# Reading an antibody interface on CsgE

The binder, an antibody Fv, covers a surface of strands, helices and loops on CsgE, a curli assembly and transport component from Prolixibacteraceae. All structures and binding effects here are computed, not measured.

Target, possibly one domain of the protein: MEIEIDGLLVDDTKTKTGKDFYDLFYGSWEAPKDAKNFTITISEKPFRLSSTLIVVSINDTPVYQSVLQPRQDIVEGLSQDAISTTQSYLANYEEIMKQLNGDDMAGSGIF

Starting design: VH: EVQLLESGGGLVQPGGSLRLSCAASGFTLSSFTMSWVRQAPGKGLEWVSAIQIPPLFKYYADSVKGRFTISRDNSKNTLYLQMNSLRAEDTAVYYCAKLDALEIYWGQGTLVTVSS VL: DIQMTQSPSSLSASVGDRVTITCRASQSIYDLLNWYQQKPGKAPKLLIYAASYLESGVPSRFSGSGSGTDFTLTISSLQPEDFATYYCQQFRKGHKLTFGQGTKVEIK

The predicted pose of the binder on its target:
Amino acid sequence: MEIEIDGLLVDDTKTKTGKDFYDLFYGSWEAPKDAKNFTITISEKPFRLSSTLIVVSINDTPVYQSVLQPRQDIVEGLSQDAISTTQSYLANYEEIMKQLNGDDMAGSGIF
Amino acid sequence: EVQLLESGGGLVQPGGSLRLSCAASGFTLSSFTMSWVRQAPGKGLEWVSAIQIPPLFKYYADSVKGRFTISRDNSKNTLYLQMNSLRAEDTAVYYCAKLDALEIYWGQGTLVTVSS
Amino acid sequence: DIQMTQSPSSLSASVGDRVTITCRASQSIYDLLNWYQQKPGKAPKLLIYAASYLESGVPSRFSGSGSGTDFTLTISSLQPEDFATYYCQQFRKGHKLTFGQGTKVEIK
């Protein structure tokens, strides 16, 4: 029997606020139908002198980035948007690959 | 150092066409979402179009859909805006913009004047 | 689309005055709001990012506050070089970039 591996979610956060973002993301994350063999990494990187970006990557490609503030309501909003962005990327992956040589593909979201 | 240099602006009659170019240096253009933002004389800033990093989605303001086409040439590290069926209300300074997380890096702008 | 409504459209103030500019989003943008300064003939210059973070090299008399839908840019003591037009801009992922209509600050 072949074992099928769904997505993998990796916590690479360094701060309390980043961990809170990860926990919210993890708690609400549901992979799109038929999405398999992907790794989602949630990490932090410095942004400017006094701020931090939260970064959500799929297979090492950043798909969501935002400045992270230590306020629960902001962290909740950012994690919800990150979930939606990541789900949209995975759900549209095959269509995106079919359209790699096209210039006129309409997106459902803005960067 | 990030640098964005727009060119291709000028005077054109209504119904005419122009292609704007934005030469990028200091970064790989295909690694970032790129955008065009315009500003009519004495008016505010209006987003026009964007091209997202892979996957390659293109986005347009409603006022320009069907008339403008955003594109890029990765070998020349250059962003383009093909503007067709130009109207008087398209008269503006057009800025090339690099989007990095929340930050916009702006070019110097190129003036497009659509007038009879 | 997320509409950004900025007020006032213009104001006149004296050197040393405290100036407050407001920006309201039509739906929550969390803290994803930038403030720009633009002088005639120049591209916009970033002042504040993510509602409240001061960009490097920007004087400390500039500050930003707010989250959700209501945001404020404050200049604590207006200087002659602060004559400019100020724009707010939302940057919420999944939405088109939109800008406030601008606030022209004139120094008496």

HC and LC mark the binder's heavy and light chains, each numbered sequentially. Unmarked residues belong to the target. The starting design is the first running best.

## 1. HC P55F, F57M, E103R

Q: HC Pro55 touches Tyr89 and Ile96, HC Phe57 touches Ile96 and Met105, and HC Glu103 pairs with Arg48. Where does this variant stand in predicted binding?

A: Far behind the running best. No reliable pose emerges, though a positive charge facing Arg48 is a plausible liability.

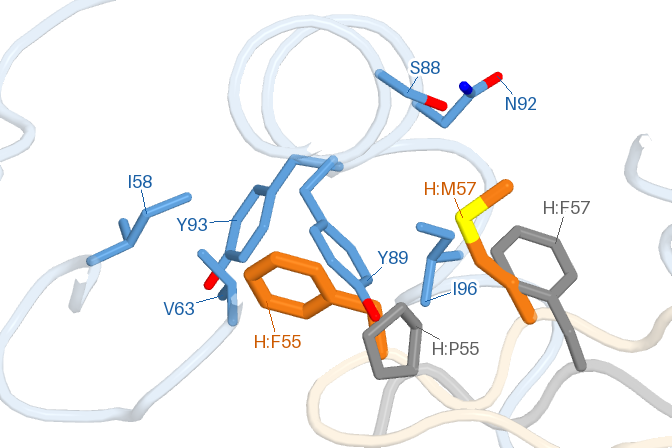
HC P55F and F57M near target Tyr89 and Ile96, with old side chains gray, new ones orange and the target blue. The close-ups each come from a single predicted structure, whose polar contacts are dashed; the text counts only contacts that most of the models share.

## 2. HC E103W; LC Y53H, R92K

Q: HC Glu103 and LC Arg92 form salt bridges with Arg48 and Asp81, while LC Tyr53 touches Ser51 and Gln69. Do the changes help or hurt predicted binding?

A: They hurt. The histidine hydrogen-bonds to Gln69, but both salt bridges disappear, probably outweighing it.

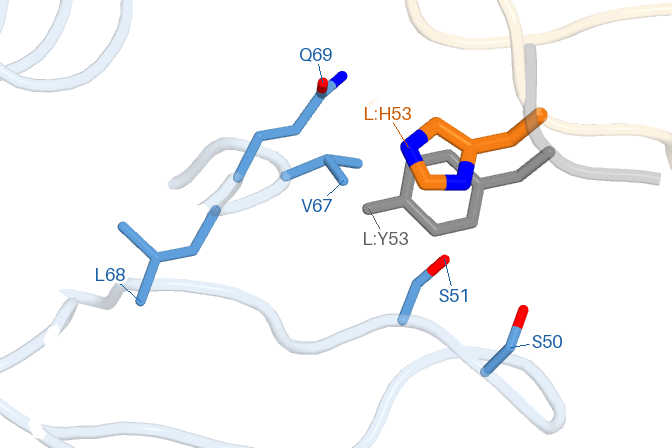
LC Y53H beside target Ser51 and Gln69.

## 3. HC P54T; LC S52Y, F91P

Q: HC Pro54 grazes Tyr89, LC Ser52 grazes Gln69, and LC Phe91 has no stable contact. Is a gain or a loss expected?

A: A loss. The binder shifts, and three HC contacts with Phe111 go. Moving prolines may reshape the loops.

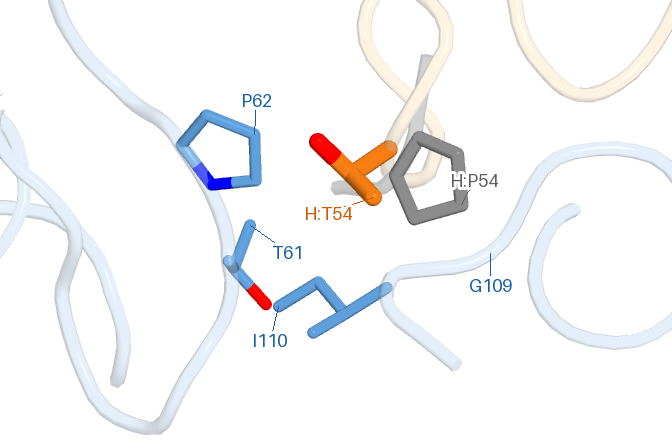
HC P54T near target Thr61 and Pro62, with the old binder overlaid on the new pose.

## 4. HC A50T, Y59F; LC L97Y

Q: HC Ala50 and LC Leu97 meet Phe111, and HC Tyr59 hydrogen-bonds to the Gly109 backbone. Which way do the changes push modelled binding?

A: Downward. The pose is uncertain, so crowding around Phe111 and the missing hydroxyl are only possible explanations.

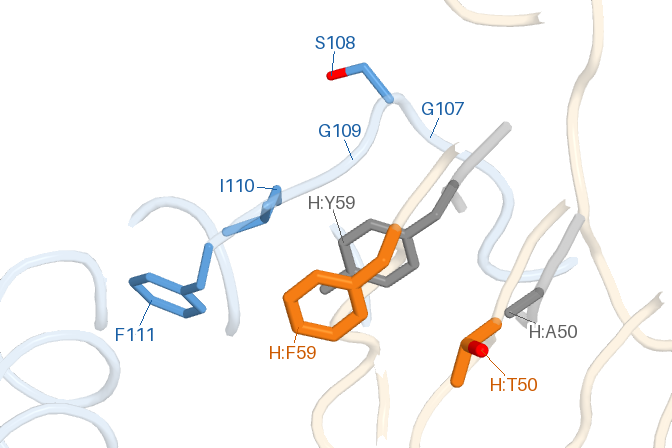
HC Y59F and A50T near target Gly109 and Phe111.

## 5. HC Q52A, L102V; LC K93Y

Q: HC Gln52 touches Phe111, HC Leu102 touches Val67, and LC Lys93 lies against Tyr64 and Phe111. Do the predictions advise avoiding these changes?

A: No, binding improves, and this becomes the running best. HC Ala52 loses contact, but HC Val102 reaches both Phe47 and Val67. LC Tyr93 meets Tyr64 and Thr85 and hydrogen-bonds to the Val63 backbone. Better nonpolar packing probably contributes.

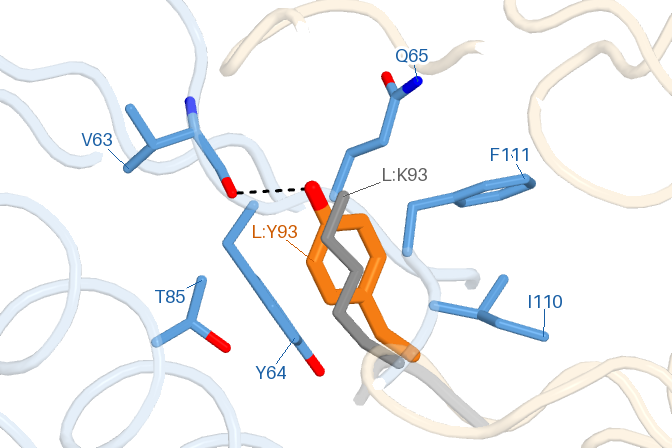
LC K93Y among target Val63, Tyr64 and Thr85.

## 6. HC I53F; LC D31N, L32R

Q: HC Ile53 has no stable contact, LC Asp31 hydrogen-bonds to Gln69, and LC Leu32 grazes Ser66 and Leu78. Where does the variant stand in predicted binding?

A: Ahead, and all three changes carry forward. In a shifted pose, LC Asn31 adds a hydrogen bond to the Val67 backbone, while LC Arg32 bonds to Ser66 and the Gln65 backbone. These donors seem to suit the exposed strand. HC Phe53 makes no lasting contact.

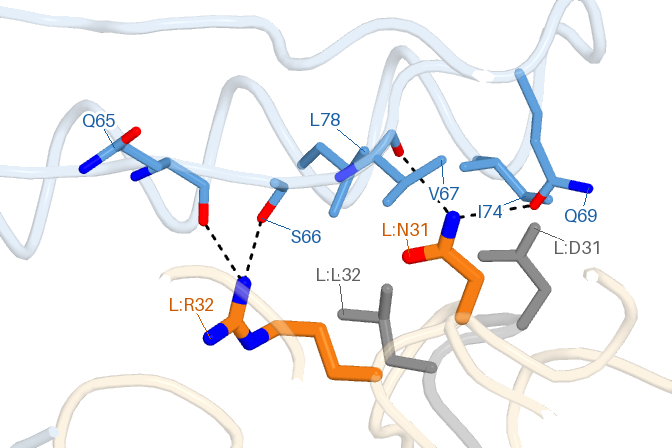
LC D31N and L32R along target Gln65, Ser66 and Val67.

## 7. HC F57Y, Y59G; LC Y93L

Q: HC Phe57 touches Asn92, Ile96 and Met105, and HC Tyr59 touches Gly107 and Ile110. LC Tyr93 rests on Tyr64 and Thr85 and now bonds to the Gln65 backbone. Do the changes help or hurt predicted binding?

A: They hurt badly. HC Tyr57 leaves the helix for Phe111, the glycine offers almost nothing, and LC Leu93 loses Thr85 and the hydrogen bond. These losses probably add up.

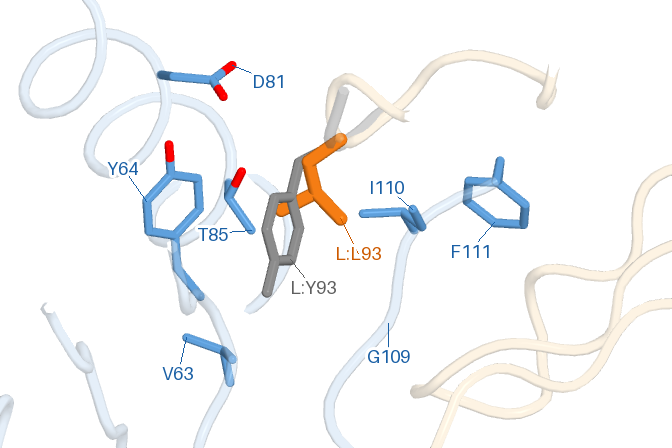
LC Y93L near target Tyr64, Thr85 and Ile110.

## 8. HC P55L, L56G, A101E

Q: HC Pro55 now grazes Asp104, HC Leu56 touches Leu100, and HC Ala101 touches Leu53 and Gln65. Is a gain or a loss expected?

A: Neither, so the running best stays. HC Leu55 reaches Tyr89 and Ile96, but the contacts with Leu100 and Leu53 go, perhaps cancelling the benefit.

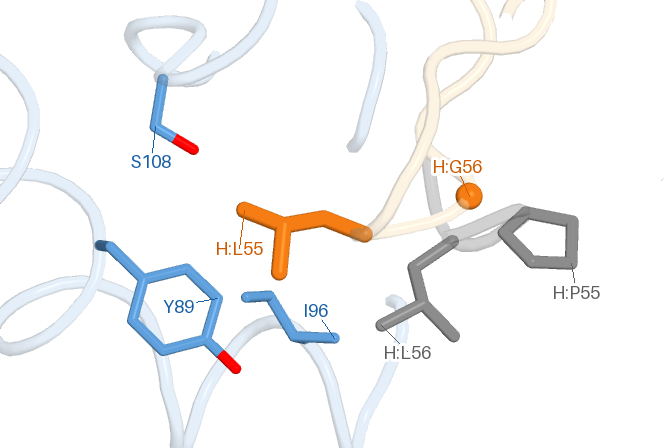
HC P55L and L56G near target Tyr89 and Ile96, with the old binder overlaid on the new pose.

## 9. HC Y105F; LC Y30H, E55P

Q: HC Tyr105 grazes Arg48, LC Glu55 pairs with it, and LC Tyr30 covers Gly77, Leu78 and Asp81. Which way do the changes push modelled binding?

A: Sharply downward. The histidine bonds to Asp81 but loses Leu78. The proline removes a salt bridge to Arg48, a likely cost.

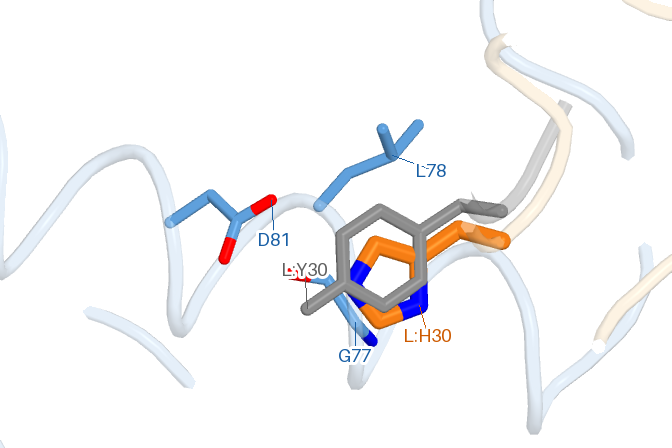
LC Y30H beside target Gly77, Leu78 and Asp81.

## 10. HC L99N; LC Y30Q, Y93F

Q: HC Leu99 touches Phe111, LC Tyr30 covers the helix around Leu78, and LC Tyr93 bonds to the Gln65 backbone. Do the predictions advise avoiding these changes?

A: Yes, binding drops. The glutamine bonds to Gly77 and Asp81, but the asparagine loses Phe111. LC Phe93 keeps Tyr64 and Thr85 without the backbone bond, suggesting that the hydroxyl matters.

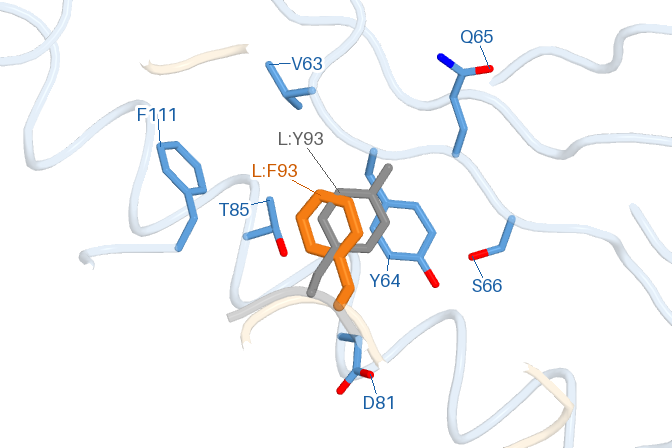
LC Y93F near target Tyr64, Gln65 and Thr85.

## 11. HC P55L, F57W; LC E55F

Q: HC Pro55 grazes Asp104, HC Phe57 meets Asn92, Ile96 and Met105, and LC Glu55 pairs with Arg48. Where does the variant stand in predicted binding?

A: Behind. The leucine again reaches Tyr89 and Ile96, but the tryptophan keeps only Asn92. LC Phe55 lies against Arg48, probably a poor substitute for a complementary charge.

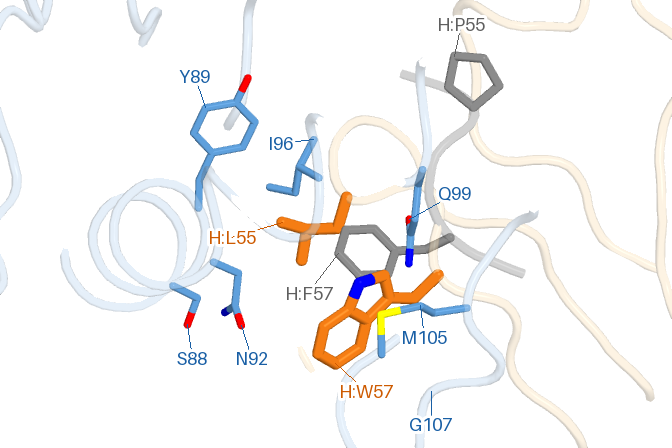
HC F57W and P55L near target Tyr89, Asn92 and Ile96.

## 12. HC F57K, Y105K; LC Y30T

Q: HC Phe57 rests against Asn92, Ile96 and Met105, HC Tyr105 grazes Arg48, and LC Tyr30 spans Gly77, Leu78 and Asp81. Do the changes help or hurt predicted binding?

A: Neither, and the running best stays. Neither lysine holds a contact, and the threonine keeps only Gly77. The binder shifts and LC Ser67 bonds to Asp73, but the contacts do not fully explain the tie.

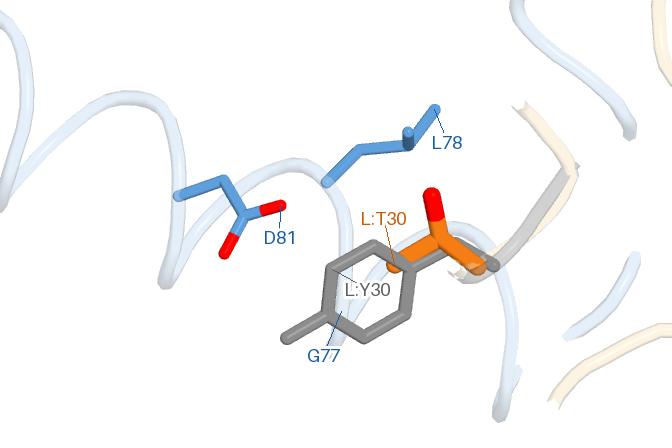
LC Y30T beside target Gly77, Leu78 and Asp81.

## 13. HC P55L, L56G; LC K96P

Q: HC Pro55 grazes Asp104, HC Leu56 touches Leu100, and LC Lys96 brushes Gly109 and Phe111. Is a gain or a loss expected?

A: A gain, giving a new running best. HC Leu55 nestles among Tyr89, Asn92, Tyr93 and Ile96, while HC Phe53 reaches Pro62. The new glycine and proline make no stable contact but may help position the loops. Variant 8 shares both HC changes, so adding LC K96P, omitting HC A101E, or both make the difference.

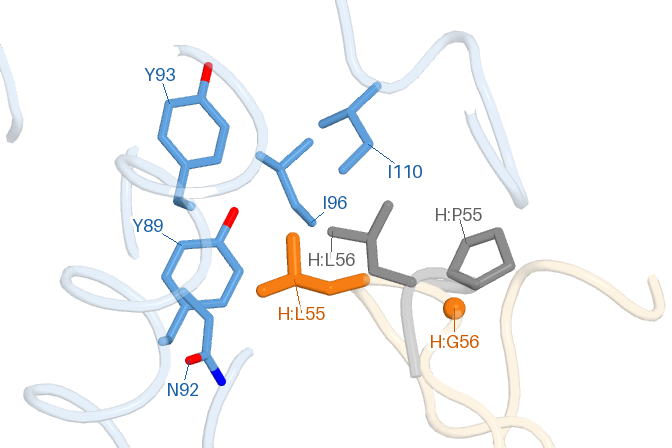
HC P55L and L56G near target Tyr89, Tyr93 and Ile96, with the old binder overlaid on the new pose.

## 14. HC Y105R; LC Y30V, A50L

Q: HC Tyr105 now has no stable contact, LC Tyr30 covers Gly77, Leu78 and Asp81, and LC Ala50 touches Val67. Which way do the changes push modelled binding?

A: Sharply downward. The valine gains Ile74 but loses Leu78 and Asp81. LC Asn31 and LC Arg32 lose their backbone bonds, possibly because the bulkier LC Leu50 holds the strand away.

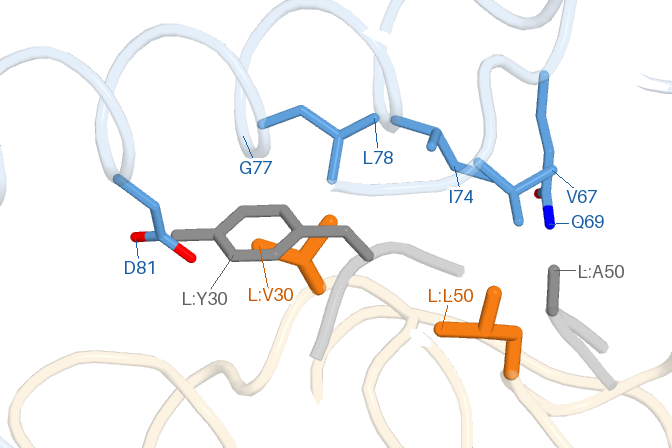
LC Y30V and A50L near target Val67, Ile74 and Leu78.

## 15. HC F53A, L55S, Y105K

Q: HC Phe53 touches Thr61 and Pro62, HC Leu55 sits among Tyr89, Tyr93 and Ile96, and HC Tyr105 holds no contact. Do the predictions advise avoiding these changes?

A: Yes, binding drops. The alanine and serine only skim the target, probably being too small to cover these largely nonpolar patches.

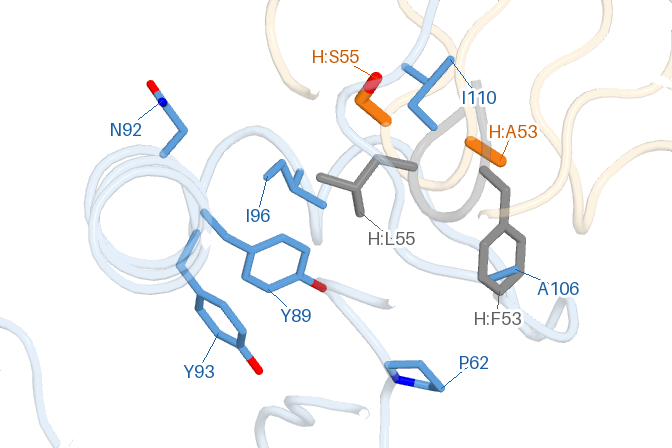
HC L55S and F53A near target Pro62, Tyr89 and Ile96.

## 16. HC Y105A; LC N31V, R92N

Q: HC Tyr105 holds no contact, LC Asn31 bonds to Gln69 and the Val67 backbone, and LC Arg92 pairs with Asp81. Where does the variant stand in predicted binding?

A: Far behind. The valine cannot make those hydrogen bonds, and LC Asn92 lets go of Asp81. LC Arg32 takes over that salt bridge but loses the Gln65 backbone, so the polar network seems to unravel.

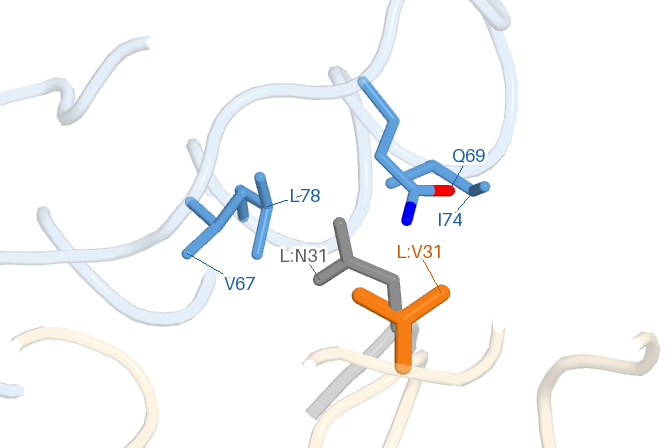
LC N31V near target Val67, Gln69 and Ile74.

## What this target wants

Variant 13 is the overall best, with a confidently modelled interface and predicted binding far better than the start. It carries HC Q52A, I53F, P55L, L56G and L102V, plus LC D31N, L32R, K93Y and K96P.

Final design: VH: EVQLLESGGGLVQPGGSLRLSCAASGFTLSSFTMSWVRQAPGKGLEWVSAIAFPLGFKYYADSVKGRFTISRDNSKNTLYLQMNSLRAEDTAVYYCAKLDAVEIYWGQGTLVTVSS VL: DIQMTQSPSSLSASVGDRVTITCRASQSIYNRLNWYQQKPGKAPKLLIYAASYLESGVPSRFSGSGSGTDFTLTISSLQPEDFATYYCQQFRYGHPLTFGQGTKVEIK

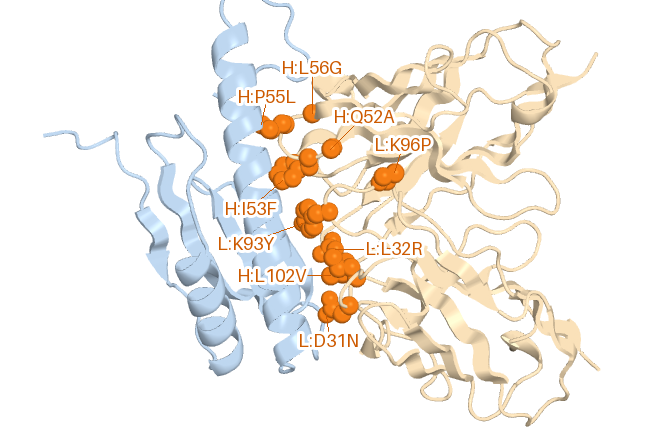
The final complex, with the target pale blue, the binder pale orange and changed side chains as orange spheres.

Changes come in groups, so lessons about single positions are inferences. Along the strand from Gln65 to Val67, the predictions favor hydrogen-bond donors: LC Asn31, Arg32 and Tyr93. They also favor complementary charges, with HC Glu103 and LC Glu55 facing Arg48, and LC Arg92 facing Asp81.

Nonpolar side chains suit the other patches: HC Leu55 at Tyr89, Tyr93 and Ile96, HC Phe53 at Pro62, and HC Val102 at Phe47 and Val67. LC Tyr30 and HC Phe57 cover helices, although one variant replaces both without a clear predicted cost.

The predictions argue against removing the acids near Arg48, stripping the donors from the strand, enlarging LC Ala50, or shrinking HC Phe53 and Leu55 together.